The target is an inorganic diphosphatase from Nannocystis, an enzyme that hydrolyses pyrophosphate.

Target sequence: MARDRFARIPAFVADDVHVVIESPAGSRSKYKWDPALDAFTLHKVLPAGMAFPLEFGFVPGTKGADGDPLDALVLTDEPTFAGCLVRARLLGVMTAEQTAQGEEPVRNDRFLAVSAASRTYERLQGVQDISPRARTELEQFFVHYNELFGRRFRVLGMLGPEAARSLLEAGQK

Starting binder: GEEEEEEKELKTKLIYQLVQAQEPLNDIKNELEKEEEKLDKLEKKAGGKEARKIRKMKRVLKEMKKPIEKELDKLASV

Here is the predicted structure of the unmutated complex.
């Protein structure tokens, strides 16, 4: 009997992906799905003035190098909530490594997608359609975010939707 | 079957090569952006002639970034 409610949800729906939102855009709180407790827990609180720039969650049915499901950022017109399942179209992937103190670097990529329900972002085709400044700001958010919690986050680059799909497929369970 | 698995392995190898190609370009871009931030701070404190010299340096950094950003965009379209 499966205890994780989201583990049975497929990563892909046709050409789109599923993302379970953990921390909505604008949240100072980082929520985390805990399948053992069957609850979203308050994991961390960001300093005043710092908030998630996009919906942040995971792709169910996947496993990354750190043992957790693959992480995703979703462009939406409005914030959602922890546990919201969003069908999204891939825009690309921010490739990155995370290094905890005293440990070896591990890949810790951030997939980028746009909600299938979005009206604001429906014309975006890939990460190259996002301005270089906006891409840099997103990268720096995660660099600073990880630094606050004693981890190094090193951005390797950004790749488009075809590469993102291949990496996500490689992470399917 | 076996043919599909070999194709996935090849795609994965190619993607890792793209990540490797991106890494040094992204490192250089980030260093140029750090220098731009330093120059922004100095420009706010500078007056007249010194501010004009700083703005000229910022333009040079932007021109150095253009070809790097172009290559990163090519890789991001994959």
């Amino acid at each position: 009997m499966a205890r994780d409610r989201f583990a049975r949800i497929p990563a892909f729906v046709a050409d789109d992906v599923h993302v379970v939102i953990e921390s909505p855009a604008g949240s100072r709180s980082k929520y985390k799905w805990d399948p053992a407790l069957d609850a979203f827990t308050l994991h961390k609180v960001l300093p005043a003035g710092m908030a998630f720039p996009l919906e942040f969650g995971f792709v169910p049915g996947t496993k990354g190098a750190d043992g957790d499901p693959l992480d995703a950022l979703v462009l939406t017109d409005e914030p959602t909530f922890a546990g919201c399942l969003v069908r999204a179209r891939l825009l690309g992937v921010m490739t990155a490594e995370q290094t905890a103190q005293g440990e070896e670097p591990v890949r810790n990529d951030r997939f980028l997608a746009v909600s299938a329900a979005s009206r604001t972002y429906e014309r975006l085709q890939g990460v190259q359609d996002i301005s270089p400044r906006a891409r840099t700001e997103l990268e720096q958010f995660f660099v600073h975010y990880n630094e606050l919690f004693g981890r190094r986050f090193r951005v390797l680059g950004m790749l488009g939707p075809e590469a993102a799909r291949s990496l996500l497929e490689a992470g399917q369970k | 079957g076996e043919e599909e698995e070999e194709e996935k392995e090849l795609k994965t190898k190619l993607i890792y090569q793209l990540v490797q190609a991106q890494e040094p370009l992204n490192d250089i871009k980030n260093e140029l952006e750090k220098e731009e931030e330093k120059l922004d701070k100095l420009e706010k404190k500078a007056g007249g002639k010194e501010a004009r010299k700083i703005r000229k340096m910022k333009r040079v950094l932007k021109e150095m970034k253009k070809p790097i950003e172009k290559e990163l965009d090519k890789l991001a379209s994959v």

The site centres on the target's strand from R154 to L159, flanked by helices carrying R135 and E139 on one side and A163 and L167 on the other. The binder has two helices, and helix 1 makes most of the contacts. All structures and outcomes here are computed, and none has been checked by experiment. Each mutant is compared with the template, the best design so far.

## Mutant 1: Q22L + D73G

If Q22L + D73G is applied, predicted binding goes down. Binder Q22 hydrogen-bonds to the backbone of target M158, and binder D73 forms a salt bridge with target R135. Neither new residue can supply these bonds, and the mutant has no reliable docking position.

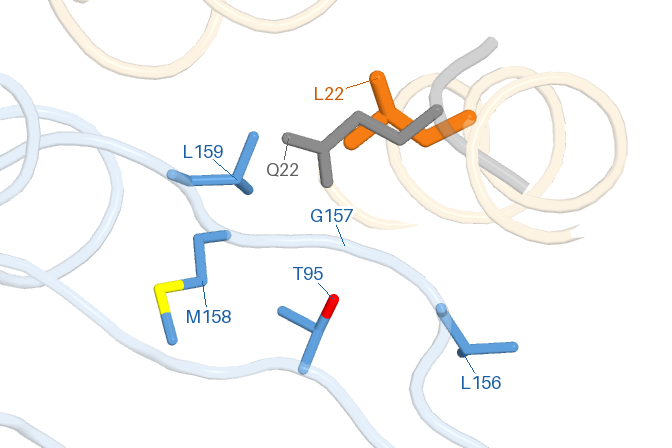
Q22L beside target L156 to L159, with the old side chain gray, the new one orange and target residues blue. Throughout, dashed lines are the polar contacts of just the one model drawn; the text counts only contacts that most of the models share.

## Mutant 2: Y16D + E23F + D73S

With Y16D + E23F + D73S, binding is expected to decrease. Binder Y16 grazes target R107, while E23 and D73 pair with target R154 and R135. Removing both acids may contribute, but the mutant's placement is too uncertain to tell.

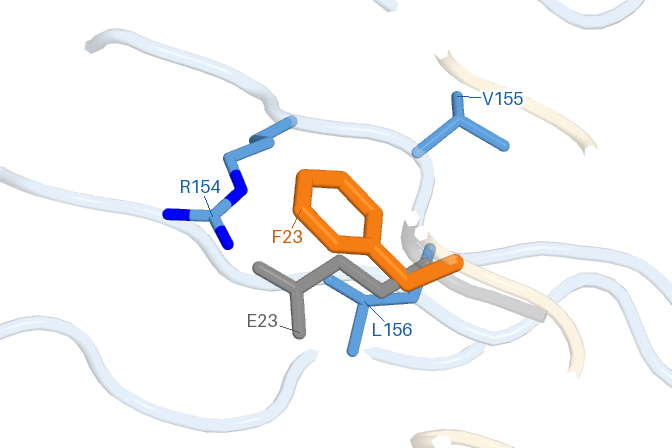
E23F beside target R154, V155 and L156.

## Mutant 3: I15F + L75S

Taken as a pair, I15F + L75S appears to disfavor predicted binding. Binder I15 nestles against target A163 and L167, and L75 brushes L159. A ring may fit poorly at 15, or serine may weaken the binder's core; no dependable complex emerges to settle it.

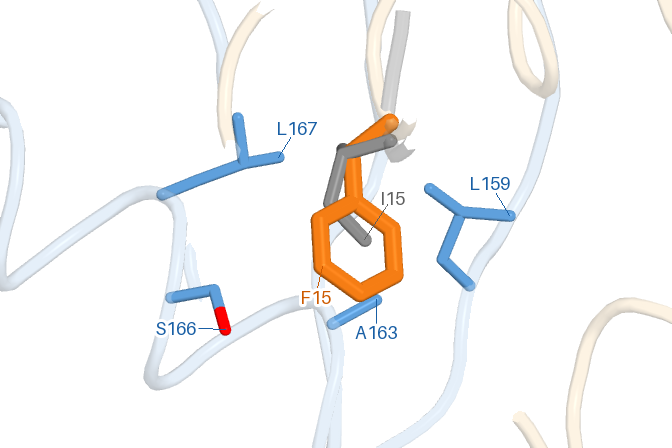
I15F beside target A163, S166 and L167.

## Mutant 4: Y16E + E69V

If Y16E + E69V is applied, predicted binding goes up. Binder E16 forms a salt bridge with target R107, which tyrosine only grazed. Position 69 loses a faint contact with target P132. The new charge pair is the likelier cause, though neither change is tried alone. Both enter the template.

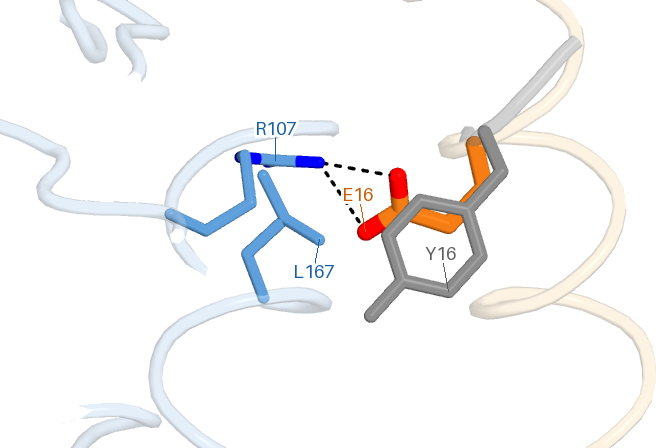
Y16E beside target R107 and L167.

## Mutant 5: L18P

With L18P, binding is expected to fall sharply. Binder L18 rests against target L159 from within helix 1. Proline lacks the backbone NH that a helix needs, so it probably distorts the main binding element, and the mutant cannot be placed reliably.

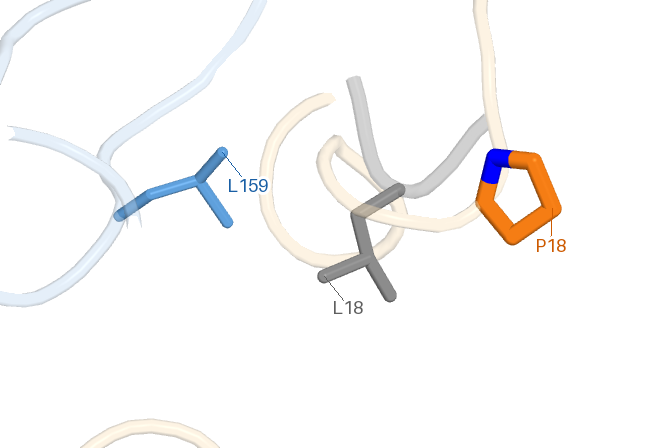
L18P, overlaid on the template's pose, beside target L159.

## Mutant 6: K29D

Taken on its own, K29D appears to weaken predicted binding. Binder K29 forms a salt bridge with target E139, whereas aspartate makes no lasting contact. Reversing the charge removes an attraction and may add repulsion.

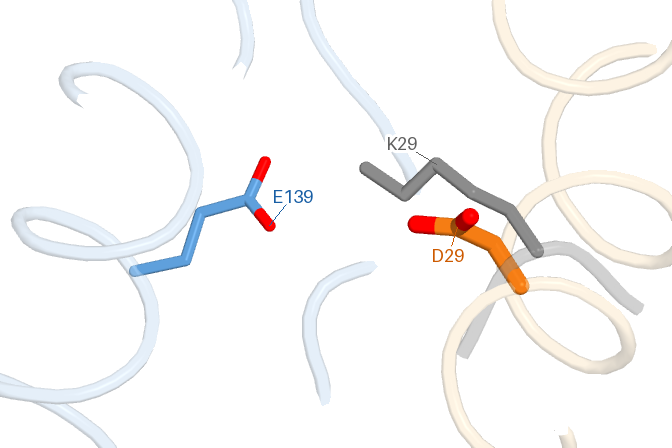
K29D beside target E139.

## Mutant 7: E33V

If E33V is applied, modelled binding goes up. Binder E33 only skims target T136 in this template, while valine sits against it. A compact nonpolar group plausibly suits threonine's methyl group better than an acid does. Binder V78 loses a backbone hydrogen bond to target E162, but V33 is carried forward.

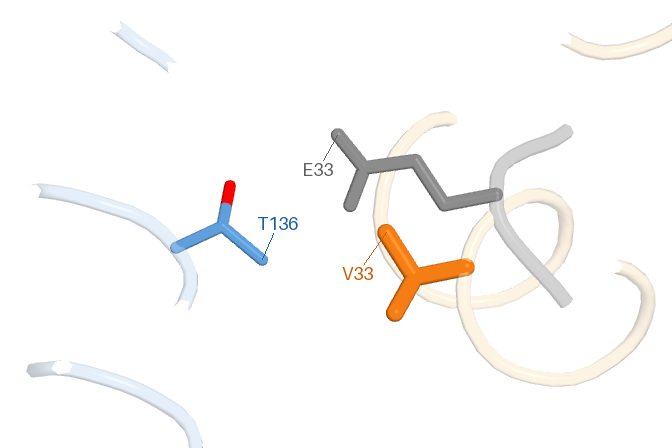
E33V beside target T136.

## Mutant 8: K29R + A76Y

With K29R + A76Y, binding is expected to decrease. Binder R29 keeps the bridge to target E139. Y76 retains its backbone bond to target G160 and trades L159 for V127, Q128, R135 and M158. Binder V78 gains backbone bonds, but V33 and V69 lose contact with target T136 and P132, perhaps because the ring shifts the binder.

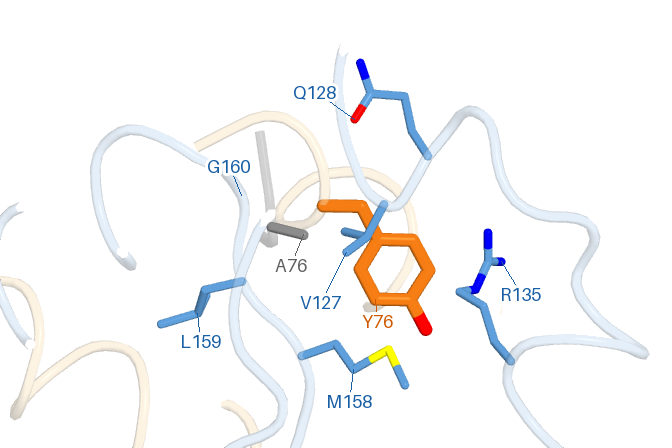
A76Y among target V127, Q128, R135 and M158.

## Mutant 9: E16D + A76L

Taken together, E16D + A76L appears to disfavor modelled binding. The shorter binder D16 loses the salt bridge to target R107. L76 reaches target V127, Q128 and M158, while binder L18, V33 and V69 lose their packing. The resemblance to mutant 8 suggests that bulk at 76 costs contacts elsewhere.

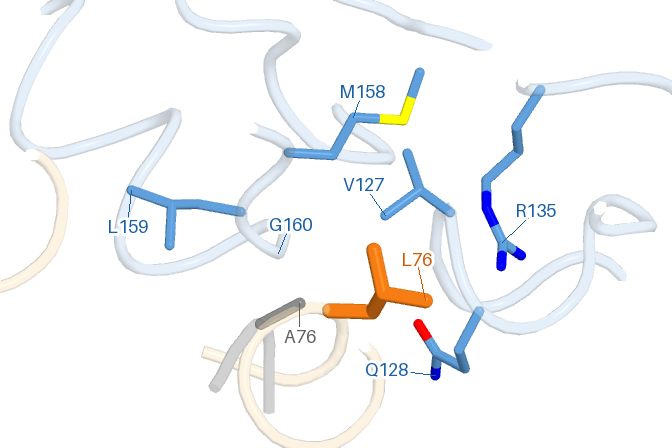
A76L among target V127, Q128 and M158.

## Mutant 10: I15Y + V19I + V33H

If I15Y + V19I + V33H is applied, predicted binding goes down. Binder Y15 leaves target L167 for E162 and S166, I19 adds L159 to its neighbours, and H33 moves from T136 to Q140. Losing the snug aliphatic contacts at 15 and 33 may outweigh the additions.

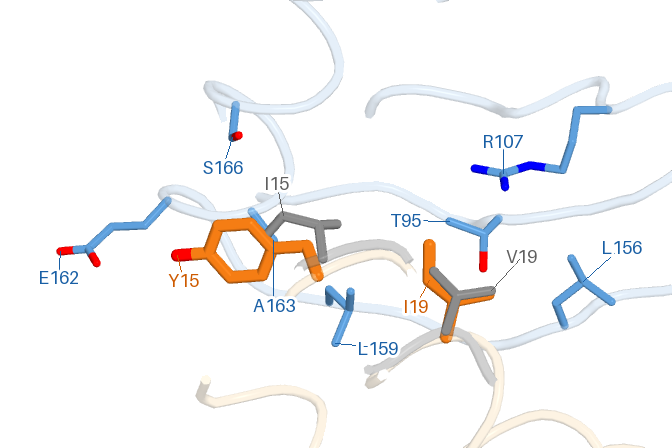
V19I and I15Y near target T95, L156, L159 and A163.

## Mutant 11: Q22V

With Q22V, binding is expected to decrease. Valine cannot replace binder Q22's hydrogen bond to the target M158 backbone, and it only brushes the strand. New contacts at binder S77 and V78 do not compensate. This single change suggests that glutamine's reach and amide both matter.

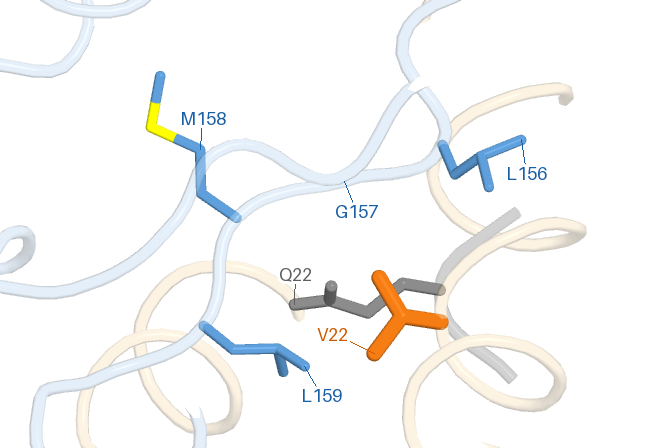
Q22V beside target L156 to L159.

## Mutant 12: T12L + N30T

Taken as a pair, T12L + N30T appears to favor predicted binding. Binder T12 just reaches target A170, whereas leucine lies against S166, L167 and A170. Position 30 gives up faint contacts, and binder V33 gains target Q140. Better coverage of the mostly nonpolar helix face is the probable benefit. Both changes are kept.

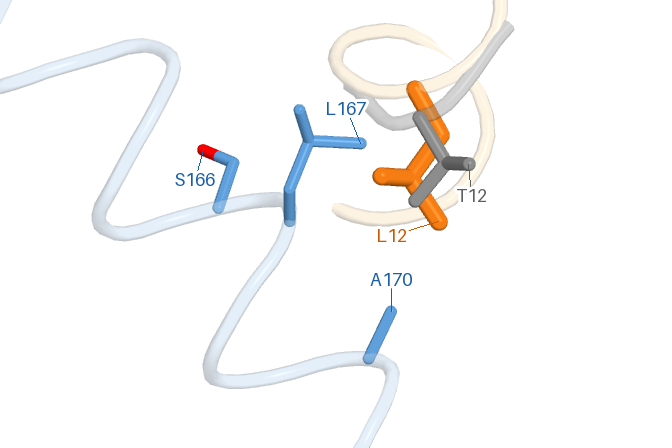
T12L beside target S166, L167 and A170.

## Mutant 13: K11N + Q22K + E23Y

If K11N + Q22K + E23Y is applied, predicted binding drops steeply. Binder K11 only grazes target S166, but Q22 and E23 engage the M158 backbone and R154. Placing lysine and a large ring against the strand may disrupt the fit, although no trustworthy pose confirms this.

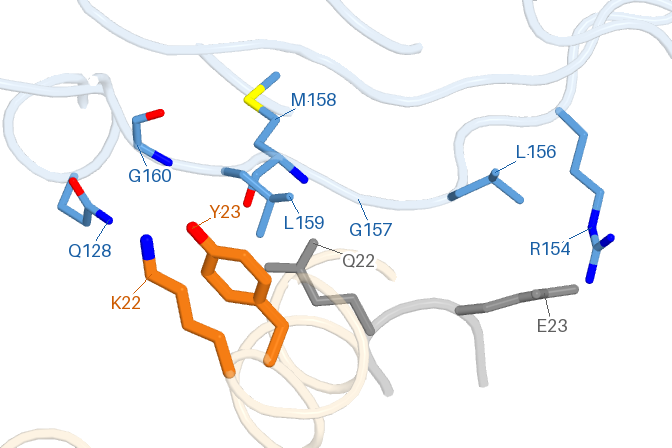
Q22K and E23Y, overlaid on the template's pose, along target R154 and L156 to G160.

## Mutant 14: Q22A + D27S

With Q22A + D27S, binding is expected to fall sharply. Binder A22 loses the hydrogen bond to target M158, and S27 loses the salt bridge to R154. The strand is thus released at separate points, which could explain the large drop.

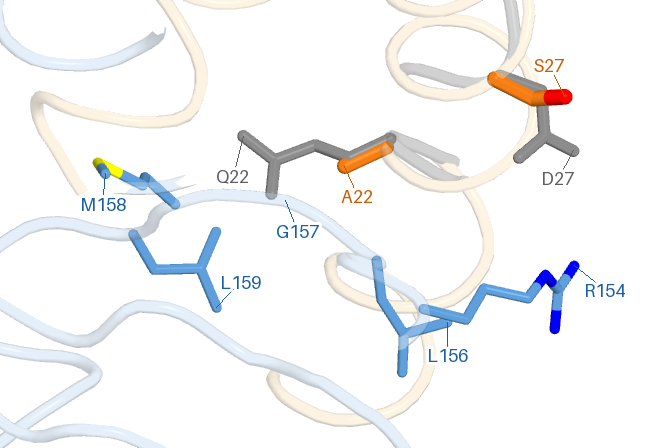
Q22A and D27S beside target R154 and L156 to L159.

## Mutant 15: I15L + V19A + L75D

Taken together, I15L + V19A + L75D appears to strongly disfavor predicted binding. Binder I15 covers target A163 and L167, V19 covers T95 and L156, and L75 skims L159. The changes reshape or shrink the nonpolar face and put a charge beside it. The pose becomes uncertain, and no single change can be blamed.

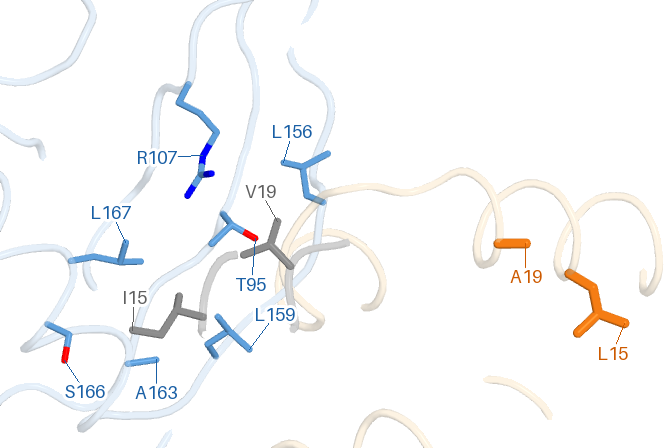
I15L and V19A, overlaid on the template's pose, near target T95, L156, A163 and L167.

## Mutant 16: L12V + D27N + E37Q

If L12V + D27N + E37Q is applied, predicted binding stays about flat. Binder V12 makes looser contact with the target helix, N27 loses the R154 salt bridge, and Q37 still grazes Q140. The contacts do not explain why these losses cost so little. The template is unchanged.

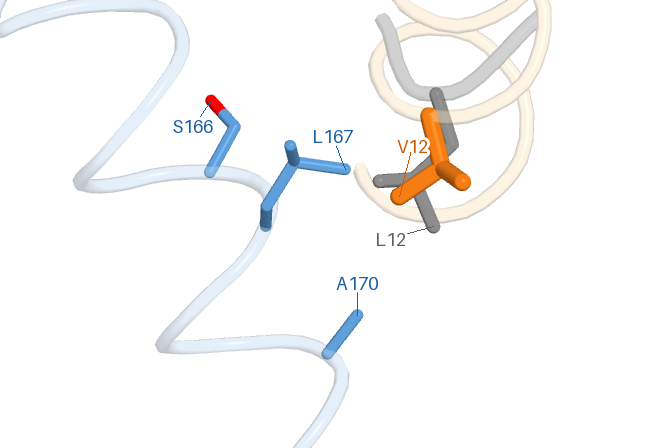
L12V beside target S166, L167 and A170.

## Mutant 17: E23A + K34L + K65E

With E23A + K34L + K65E, binding is expected to increase. Binder A23 gives up the R154 salt bridge but stays against target L156 and gains a backbone hydrogen bond to it. A small side chain may let the helix settle closer. Binder L34 and E65 make new light contacts, with target Q140 and H144 and with T136 respectively. Binder E37 gains a hydrogen bond to Q140, while L18 and Q22 lose target L159. All three changes are carried forward.

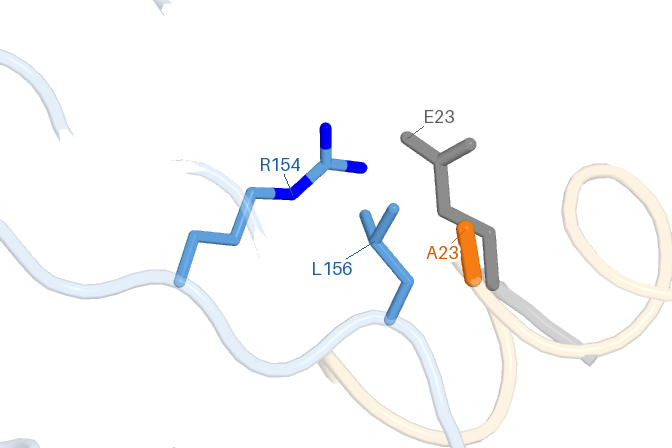
E23A beside target R154 and L156.

## Mutant 18: E37F + K58I

Taken as a pair, E37F + K58I appears to greatly weaken predicted binding. Binder E37 hydrogen-bonds to target Q140 and H144, while phenylalanine makes no lasting contact. Position 58 has no steady partner before or after. Helix 2 also loses its hold on target P132, R135 and G160, suggesting a wider shift.

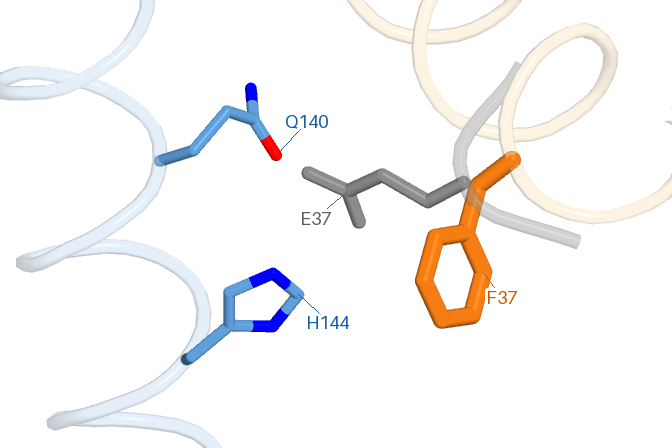
E37F beside target Q140 and H144.

## The best design

Mutant 17 is the best overall, with a confidently modelled interface and far better predicted binding than the start. It carries T12L + Y16E + E23A + N30T + E33V + K34L + K65E + E69V.

Final binder: GEEEEEEKELKLKLIEQLVQAQAPLNDIKTELVLEEEKLDKLEKKAGGKEARKIRKMKRVLKEMEKPIVKELDKLASV

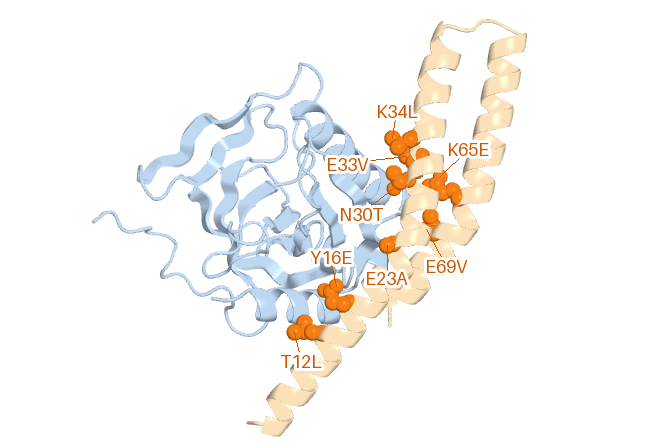
The final complex, with the target pale blue, the binder pale orange and side chains that differ from the start as orange spheres.

## What this target wants

The predictions favor a helix laid along the target's strand. Binder Q22 and N26 hydrogen-bond to the backbone of M158 and V155, with V19 and a small A23 against L156. Aliphatic side chains suit the flanks: binder L12 and I15 against the target's L167 helix, and V33 against T136.

Around the edge, the predictions favor complementary charges: binder E16 for target R107, K29 for E139 and D73 for R135. Binder D27 pairs with R154, though one mutant tolerates asparagine there. Binder E37 supplies hydrogen bonds to Q140 and H144, and A76 offers its backbone to G160.

The clearest things to avoid are proline within helix 1, an acid at 29 and replacing Q22. Rings at 15, 23 or 37, bulk at 76 and polar residues at 75 also look unfavorable, though they appear only alongside other changes.